# Mutating a minibinder against a Paraburkholderia BON domain-containing protein

The target was a BON domain-containing protein from Paraburkholderia: MKHVLSNDEALQRAVMAELSAAGMPAGRVGAIAQAGIVTLLGHVQHADEKHRAEAATLRLKEVKAVVVAVEIRAAGTARLRDDEIAAQALTRLAWDAWVPQNALKVKVEHGWITLVGQLDRGEQKAAALEDVSRLFGVAGVSDHTTLKAGGAAQGRHGKRV

The starting minibinder was: SRRREELMKRKEEVEERIKKVKDPKKREFLQRQFKLFMKMAGGNLDFMEDVVDYFEKKLDALQ

None of these binders was made or tested; all structures and binding effects are computed predictions.

## Step 1: N44H+F47L

For predicted binding, N44H+F47L was essentially inconsequential, so the starting design remained the current lead. The binder's loop residue Asn44 had hydrogen-bonded to the backbone of target Gly27, whereas histidine simply rested against it. On binder helix 3, Phe47 had covered target Gly30, Leu41 and Gly42; leucine met Gly27 and Leu41 in a shifted pose. Binder Leu36 gained target Gln34 while binder Met40 lost target Ala31, so gains may have offset losses.

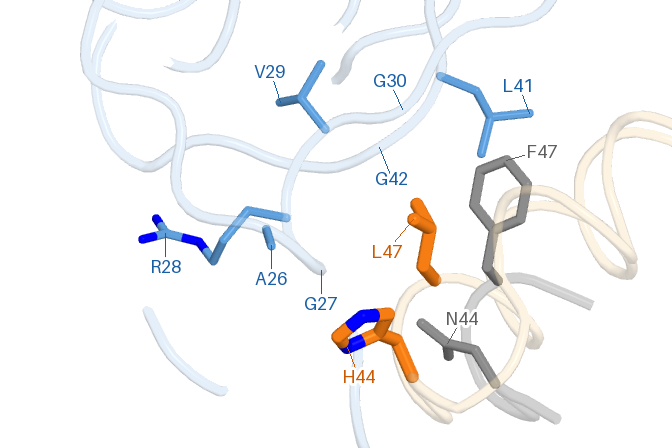
F47L and N44H near target Gly27, Gly30 and Leu41, with old side chains gray, new ones orange and target residues blue. In every panel, a dashed line is a polar contact in that particular model; only those that persist from model to model count as bonds in the text.

## Step 2: F47T+K57F

With F47T+K57F, predicted affinity fell far below the current lead's, and no reliable pose emerged. Glycines leave the target backbone exposed for a flat ring to cover, which small, polar threonine probably could not do. Replacing binder Lys57 also removed a positive charge at the edge of target Glu71.

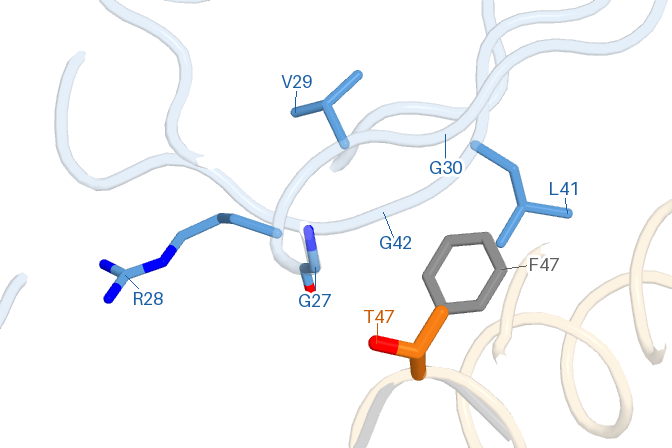
F47T, overlaid on the earlier pose, near target Gly30, Leu41 and Gly42.

## Step 3: F29N+F47Y

Placed in the current lead, F29N+F47Y shifted modelled binding very unfavorably. Phe29, on binder helix 2, had leaned on target Gln34. Tyrosine kept the ring at binder position 47 but added a hydroxyl, perhaps costly to bury beside target Leu41, although the complex was too uncertain to show this.

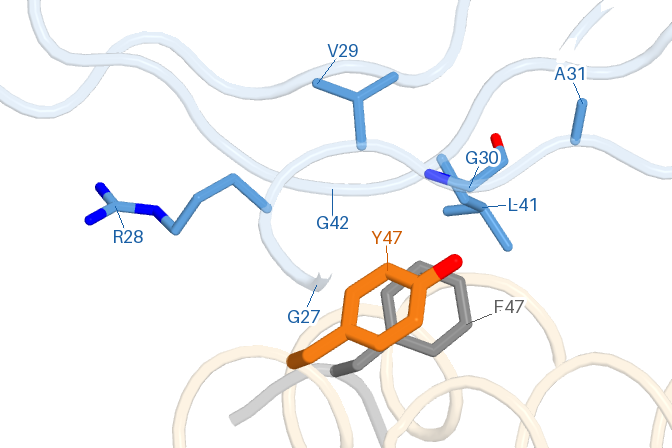
F47Y near target Gly30, Leu41 and Gly42.

## Step 4: M40V+V51D

M40V+V51D was predicted to make the binder bind far worse, with no dependable placement. Met40, on binder helix 2, had lain over target Gly30 and Ala31, and binder Val51 against target Leu41. Aspartate is a plausible culprit, since a carboxylate beside leucine gives up water without gaining a polar partner.

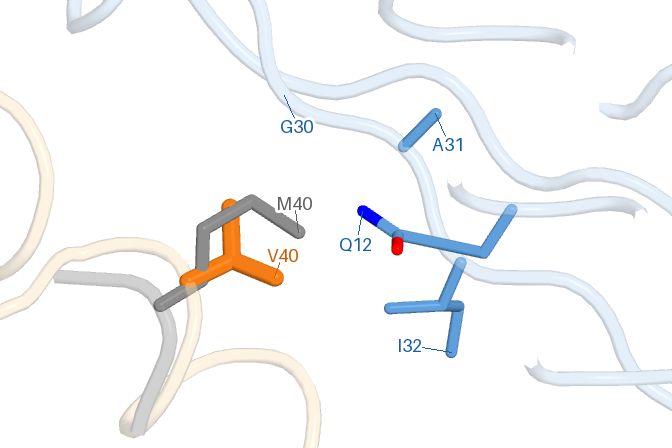
M40V, overlaid on the earlier pose, near target Gly30, Ala31 and Ile32.

## Step 5: L36I+F47M

Weaker binding was computed for L36I+F47M. On binder helix 2, Ile36 settled against target Ile32, which leucine had only grazed. Binder Met47, however, lay along target Gly27 to Gly30, abandoning Leu41 and Gly42. The binder also lost its Asn44 hydrogen bond and the contact between its Met40 and target Ala31. These losses apparently outweighed the new packing.

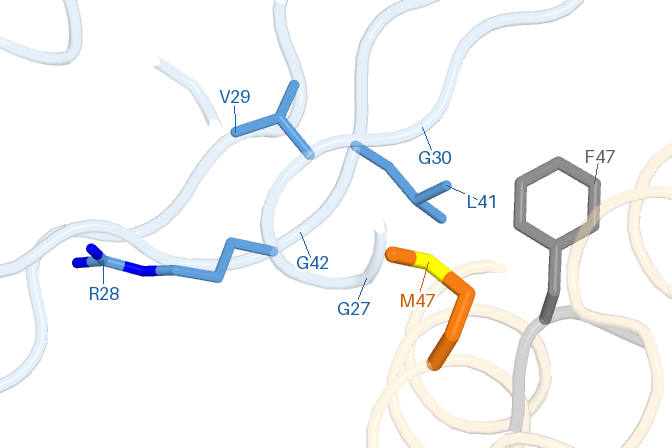
F47M near target Gly27 to Gly30, Leu41 and Gly42.

## Step 6: R32H+F37L+D50Q+K57R

For predicted binding, R32H+F37L+D50Q+K57R was very harmful, leaving the pose unresolved. Binder Arg32 and Lys57 had been peripheral, but Phe37, on helix 2, had spanned the target strand residues Ala31, Ile32, Thr39 and Leu41. Asp50, on binder helix 3, had touched target Gly42 and hydrogen-bonded to His43. Losing that ring and that charge probably mattered most.

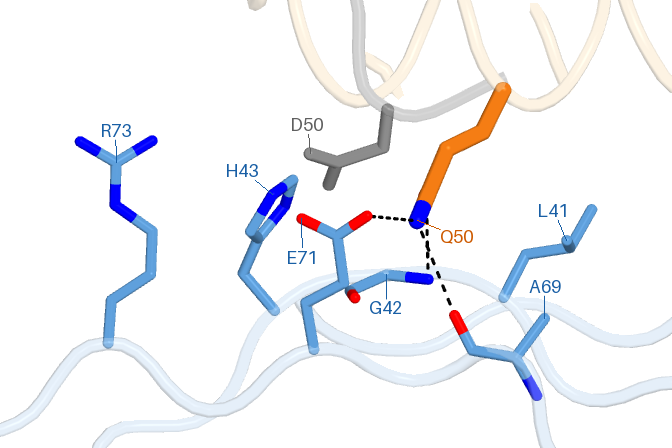
D50Q near target Gly42, His43 and Arg73.

## Step 7: L36V+F37V

Expected affinity declined from the current lead with L36V+F37V. No trustworthy pose was obtained. Both binder positions stayed hydrophobic, which suggests that size and shape mattered: valine could hardly span the target patch around Ile32 and Leu41 as phenylalanine had.

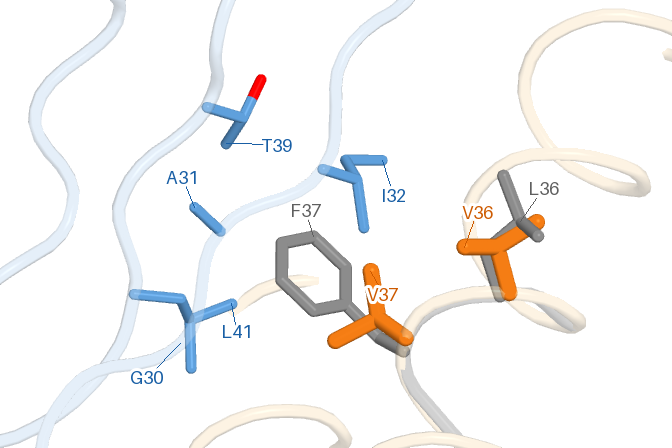
F37V and L36V, overlaid on the earlier pose, near target Ile32, Thr39 and Leu41.

## Step 8: F29W+F37Y

Introducing F29W+F37Y moved predicted binding sharply downward, and the binder's placement became uncertain. Both binder sites stayed aromatic but grew. Tryptophan may have crowded target Gln34, or the tyrosine hydroxyl may have fitted poorly in the largely nonpolar patch beneath binder position 37.

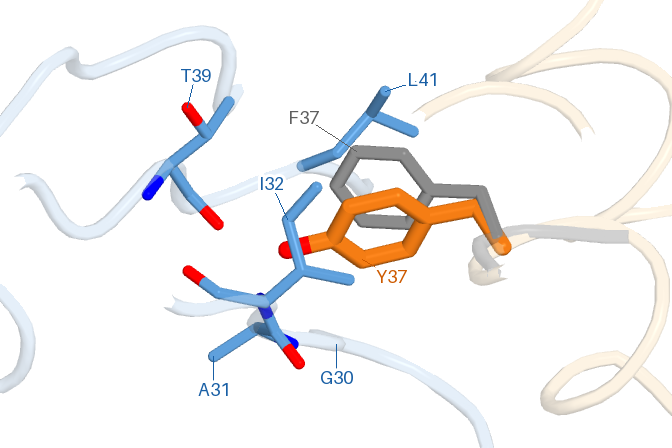
F37Y, overlaid on the earlier pose, near target Ala31, Ile32, Thr39 and Leu41.

## Step 9: M40L+F47W+V51I+K57D

M40L+F47W+V51I+K57D made the modelled binder bind far worse, without a settled pose. Tryptophan and isoleucine added bulk around target Leu41, leucine reshaped the side chain over target Gly30 and Ala31, and aspartate brought a like charge toward target Glu71. Crowding and repulsion were both possible causes.

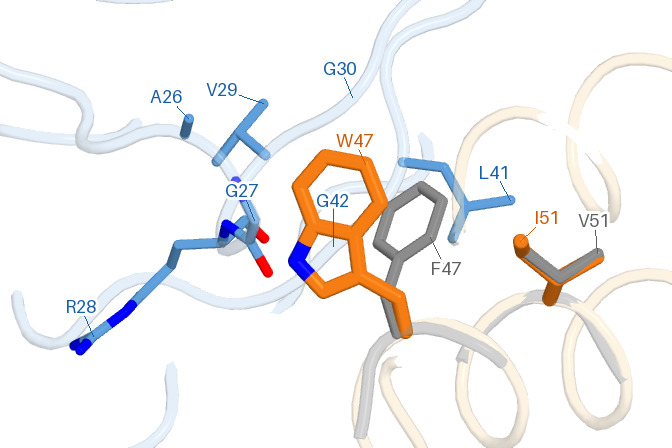
F47W and V51I, overlaid on the earlier pose, near target Gly30, Leu41 and Gly42.

## Step 10: F29Y+D50E

The computation for F29Y+D50E gave much weaker binding and no credible complex. Both mutations looked conservative, but glutamate's extra methylene may have carried the carboxylate out of position for target His43. The added hydroxyl near target Gln34 could also have contributed.

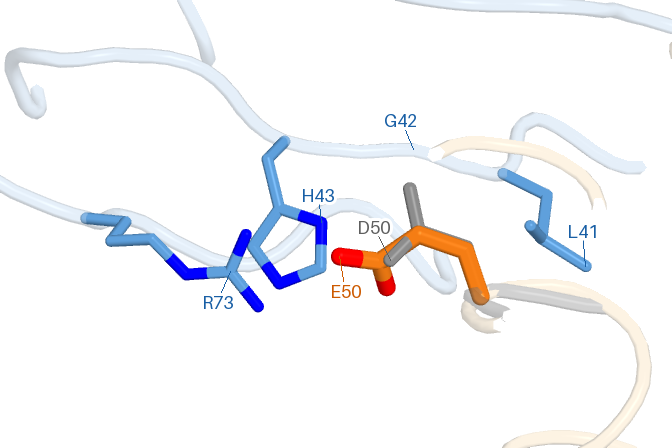
D50E, overlaid on the earlier pose, near target Gly42, His43 and Arg73.

## Step 11: R32L+L36Y+F47H+D50E

For modelled binding, R32L+L36Y+F47H+D50E was severely damaging, and the new contacts could not be assigned. Besides altering two marginal helix 2 residues, it lengthened binder Asp50 again and put a more polar ring at position 47, which probably suited target Leu41 poorly.

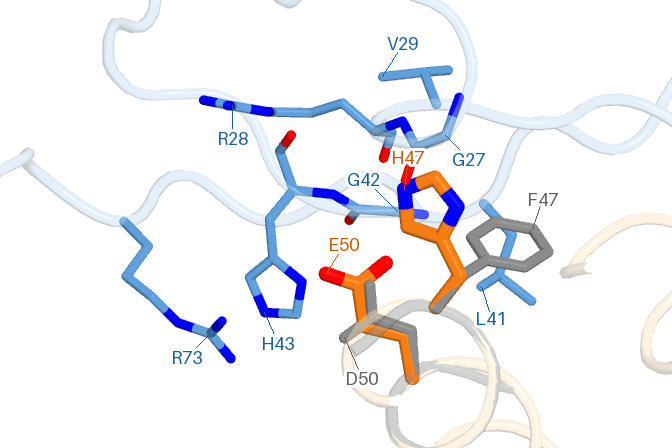
D50E and F47H, overlaid on the earlier pose, near target Leu41, His43 and Arg73.

## Step 12: D50G+V51A

Predicted affinity with D50G+V51A dropped steeply from the current lead, still the starting design. The pose was unreliable, but the binder had lost the side chain that bonded to target His43 and shortened one that met target Leu41. Glycine may also have loosened binder helix 3.

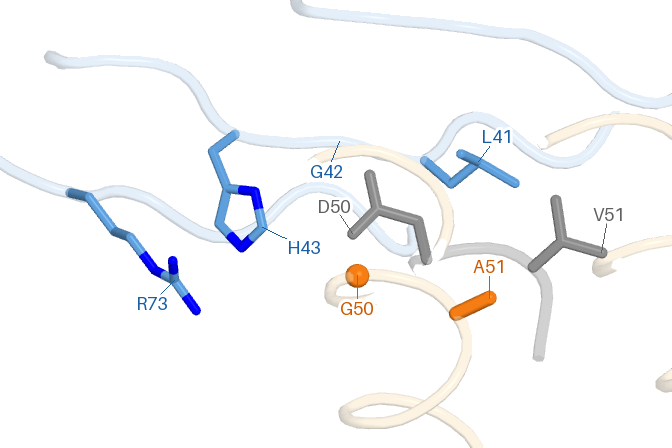
D50G and V51A near target Leu41, Gly42, His43 and Arg73.

## Step 13: F29M+M40I

Placed in the current lead, F29M+M40I shifted predicted binding favorably, and both mutations were carried forward. Binder Met29 made no lasting contact, and target Gln34, formerly against the phenylalanine, now hydrogen-bonded to binder Arg32. Binder Ile40 only brushed target Gln12, Ala31 and Ile32, where methionine had packed against Gly30 and Ala31. The new hydrogen bond may have helped, and neither original side chain appeared essential.

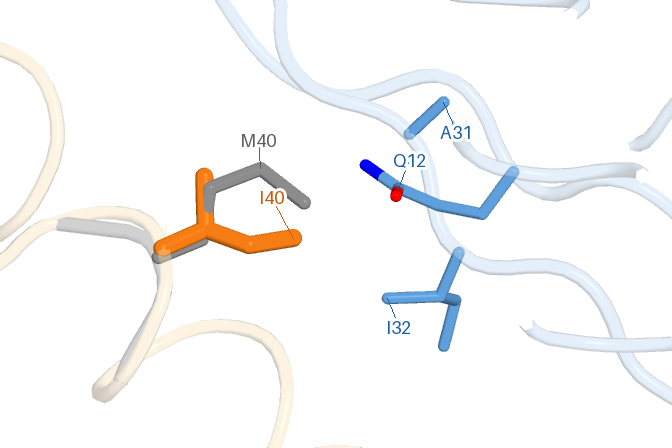
M40I near target Gln12, Ala31 and Ile32, with the old binder overlaid on the new pose.

## Step 14: E6Y+F55Y

E6Y+F55Y was predicted to make the binder bind better, and this variant became the current lead. Neither original residue had steadily touched the target. Tyr6, on binder helix 1, now skimmed target Asp82 and Asp83, and Tyr55, on helix 3, just reached target Leu41. Removing a negative charge near the aspartates may have helped, though such light contacts explain little.

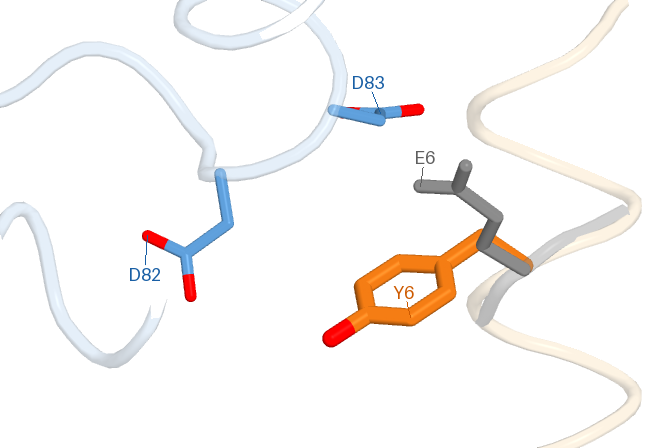
E6Y near target Asp82 and Asp83, with the old binder overlaid on the new pose.

## Step 15: R3K+D50Y

Computed binding was weaker for R3K+D50Y. Arg3, on binder helix 1, had lain against target Asp83 and the like-charged Arg81; lysine held neither. In the current lead, binder Asp50 also formed a salt bridge with target Arg73. Tyrosine traded this and the His43 hydrogen bond for packing against target Gly42, His43, Glu71 and Arg79. The pose moved and binder Phe47 regained target Gly42, but the added packing apparently did not compensate.

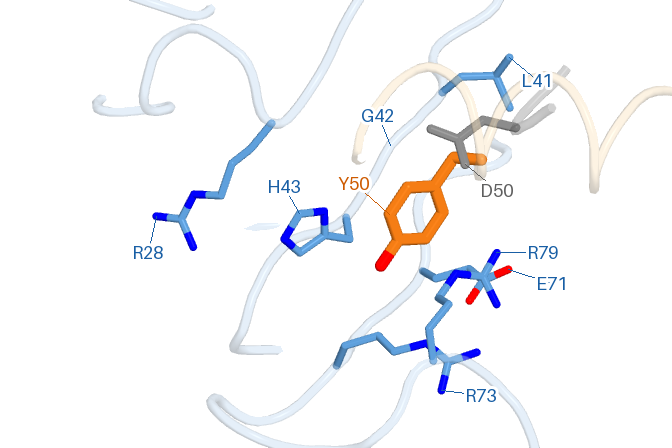
D50Y near target His43, Glu71, Arg73 and Arg79.

## Step 16: R3K+D50N

For predicted binding, R3K+D50N was harmful. Binder Asn50 stayed against target Gly42 and hydrogen-bonded to His43 and Arg73, but a neutral amide cannot form a salt bridge. This suggests that the charge mattered. However, binder Lys3 again lost target Arg81 and Asp83, so R3K could account for either decline.

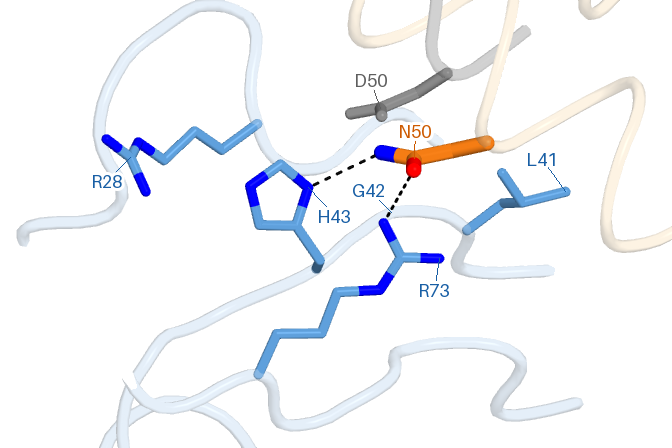
D50N near target Gly42, His43 and Arg73.

## Step 17: R3M+R32F+F47M+Y54V

With R3M+R32F+F47M+Y54V, expected affinity fell far below the current lead's, and no clear pose remained. The replaced arginines had touched target Arg81, Asp83 and Gln34. Binder Phe47 had covered target Gly30 and Leu41, and binder Tyr54 target Leu41 and Ala69. Removing both rings probably left Leu41 poorly covered.

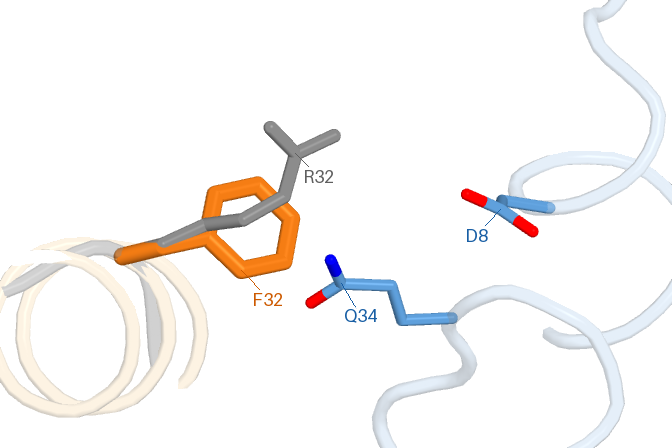
R32F, overlaid on the earlier pose, near target Asp8 and Gln34.

## Step 18: F37M+E49M

Added to the current lead, F37M+E49M shifted modelled binding strongly for the worse. Binder Met37 kept target Ala31, Ile32 and Leu41 but missed Thr39, while Met49, on helix 3, lost glutamate's contact with target Arg81. The binder moved, bringing its Tyr54 onto target Thr39 and its Tyr55 onto target Ile32, and breaking its Asn44 hydrogen bond. A flexible chain may have seated the binder less precisely than the ring.

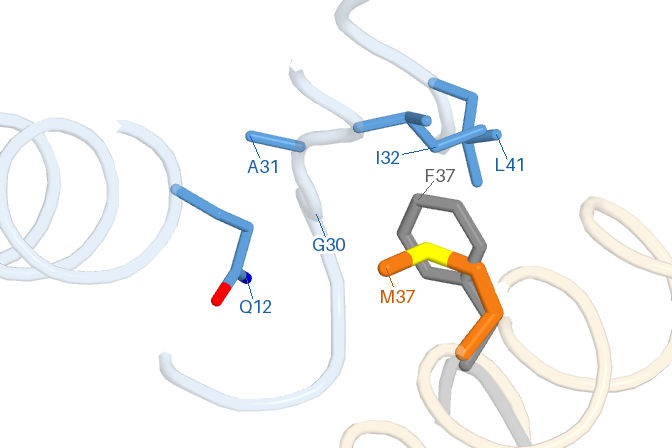
F37M near target Ala31, Ile32 and Leu41, with the old binder overlaid on the new pose.

## Step 19: K25A+R32E+D46E+L59I

K25A+R32E+D46E+L59I made the binder bind better in the prediction, and all four mutations were kept. On binder helix 3, Asp46 had formed a salt bridge with target Arg81; the longer glutamate instead lay against target His43 and hydrogen-bonded to it. Binder Phe47 regained target Gly42. Binder Glu32 touched target Gln34 more lightly than arginine had, and binder positions 25 and 59 still made no steady contact. The fit around His43 is a plausible explanation, but no variant isolated it.

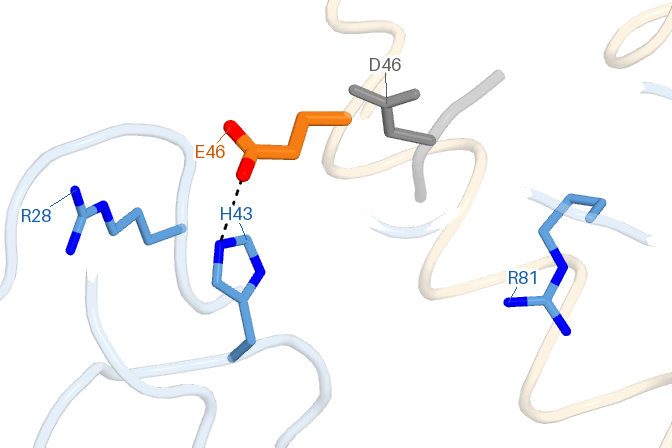
D46E near target Arg28, His43 and Arg81.

## The resulting design

The best design carried E6Y+K25A+F29M+R32E+M40I+D46E+F55Y+L59I and was predicted to bind far better than the start, with a confidently modelled interface.

Its sequence was: SRRREYLMKRKEEVEERIKKVKDPAKREMLQEQFKLFMKIAGGNLEFMEDVVDYYEKKIDALQ

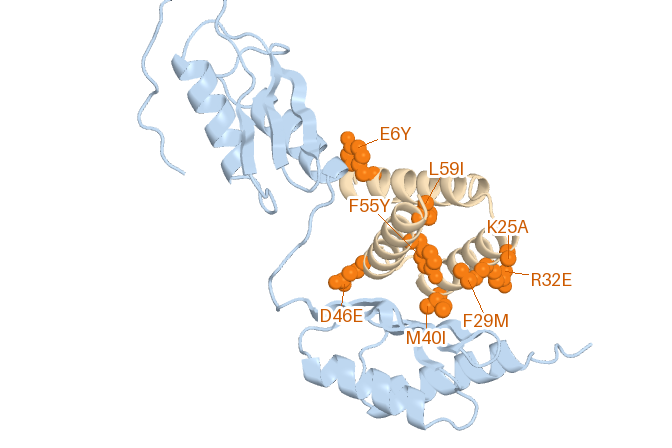
The final complex, with the target pale blue, the binder pale orange and side chains that differ from the start as orange spheres.

## What this target wants from a binder

Mutations always came in groups, so these preferences are inferences. The predictions favored a hydrophobic cluster of binder Phe37, Phe47, Val51 and Tyr54 around target Leu41, with binder Gln33 and Leu36 against target Ile32. Every replacement of Phe37 accompanied a decline. At binder position 47, only leucine, paired with N44H, was tolerated.

Around that core, they favored well-placed polar groups: binder Asn44 for the backbone of target Gly27, binder Glu46 for target His43, and the binder's short, charged Asp50 for target His43, Arg73 and Arg79. In the final model, binder Glu49 and Asp53 paired with target Arg79, Asp53 also with Arg81, and binder Lys57 with target Glu71, while binder Tyr6 rested on target Asp83.

The predictions disfavored variants that put polar, much smaller or bulkier side chains into the hydrophobic cluster, or that changed the length or charge of binder Asp50. They favored preserving that core and adjusting its rim.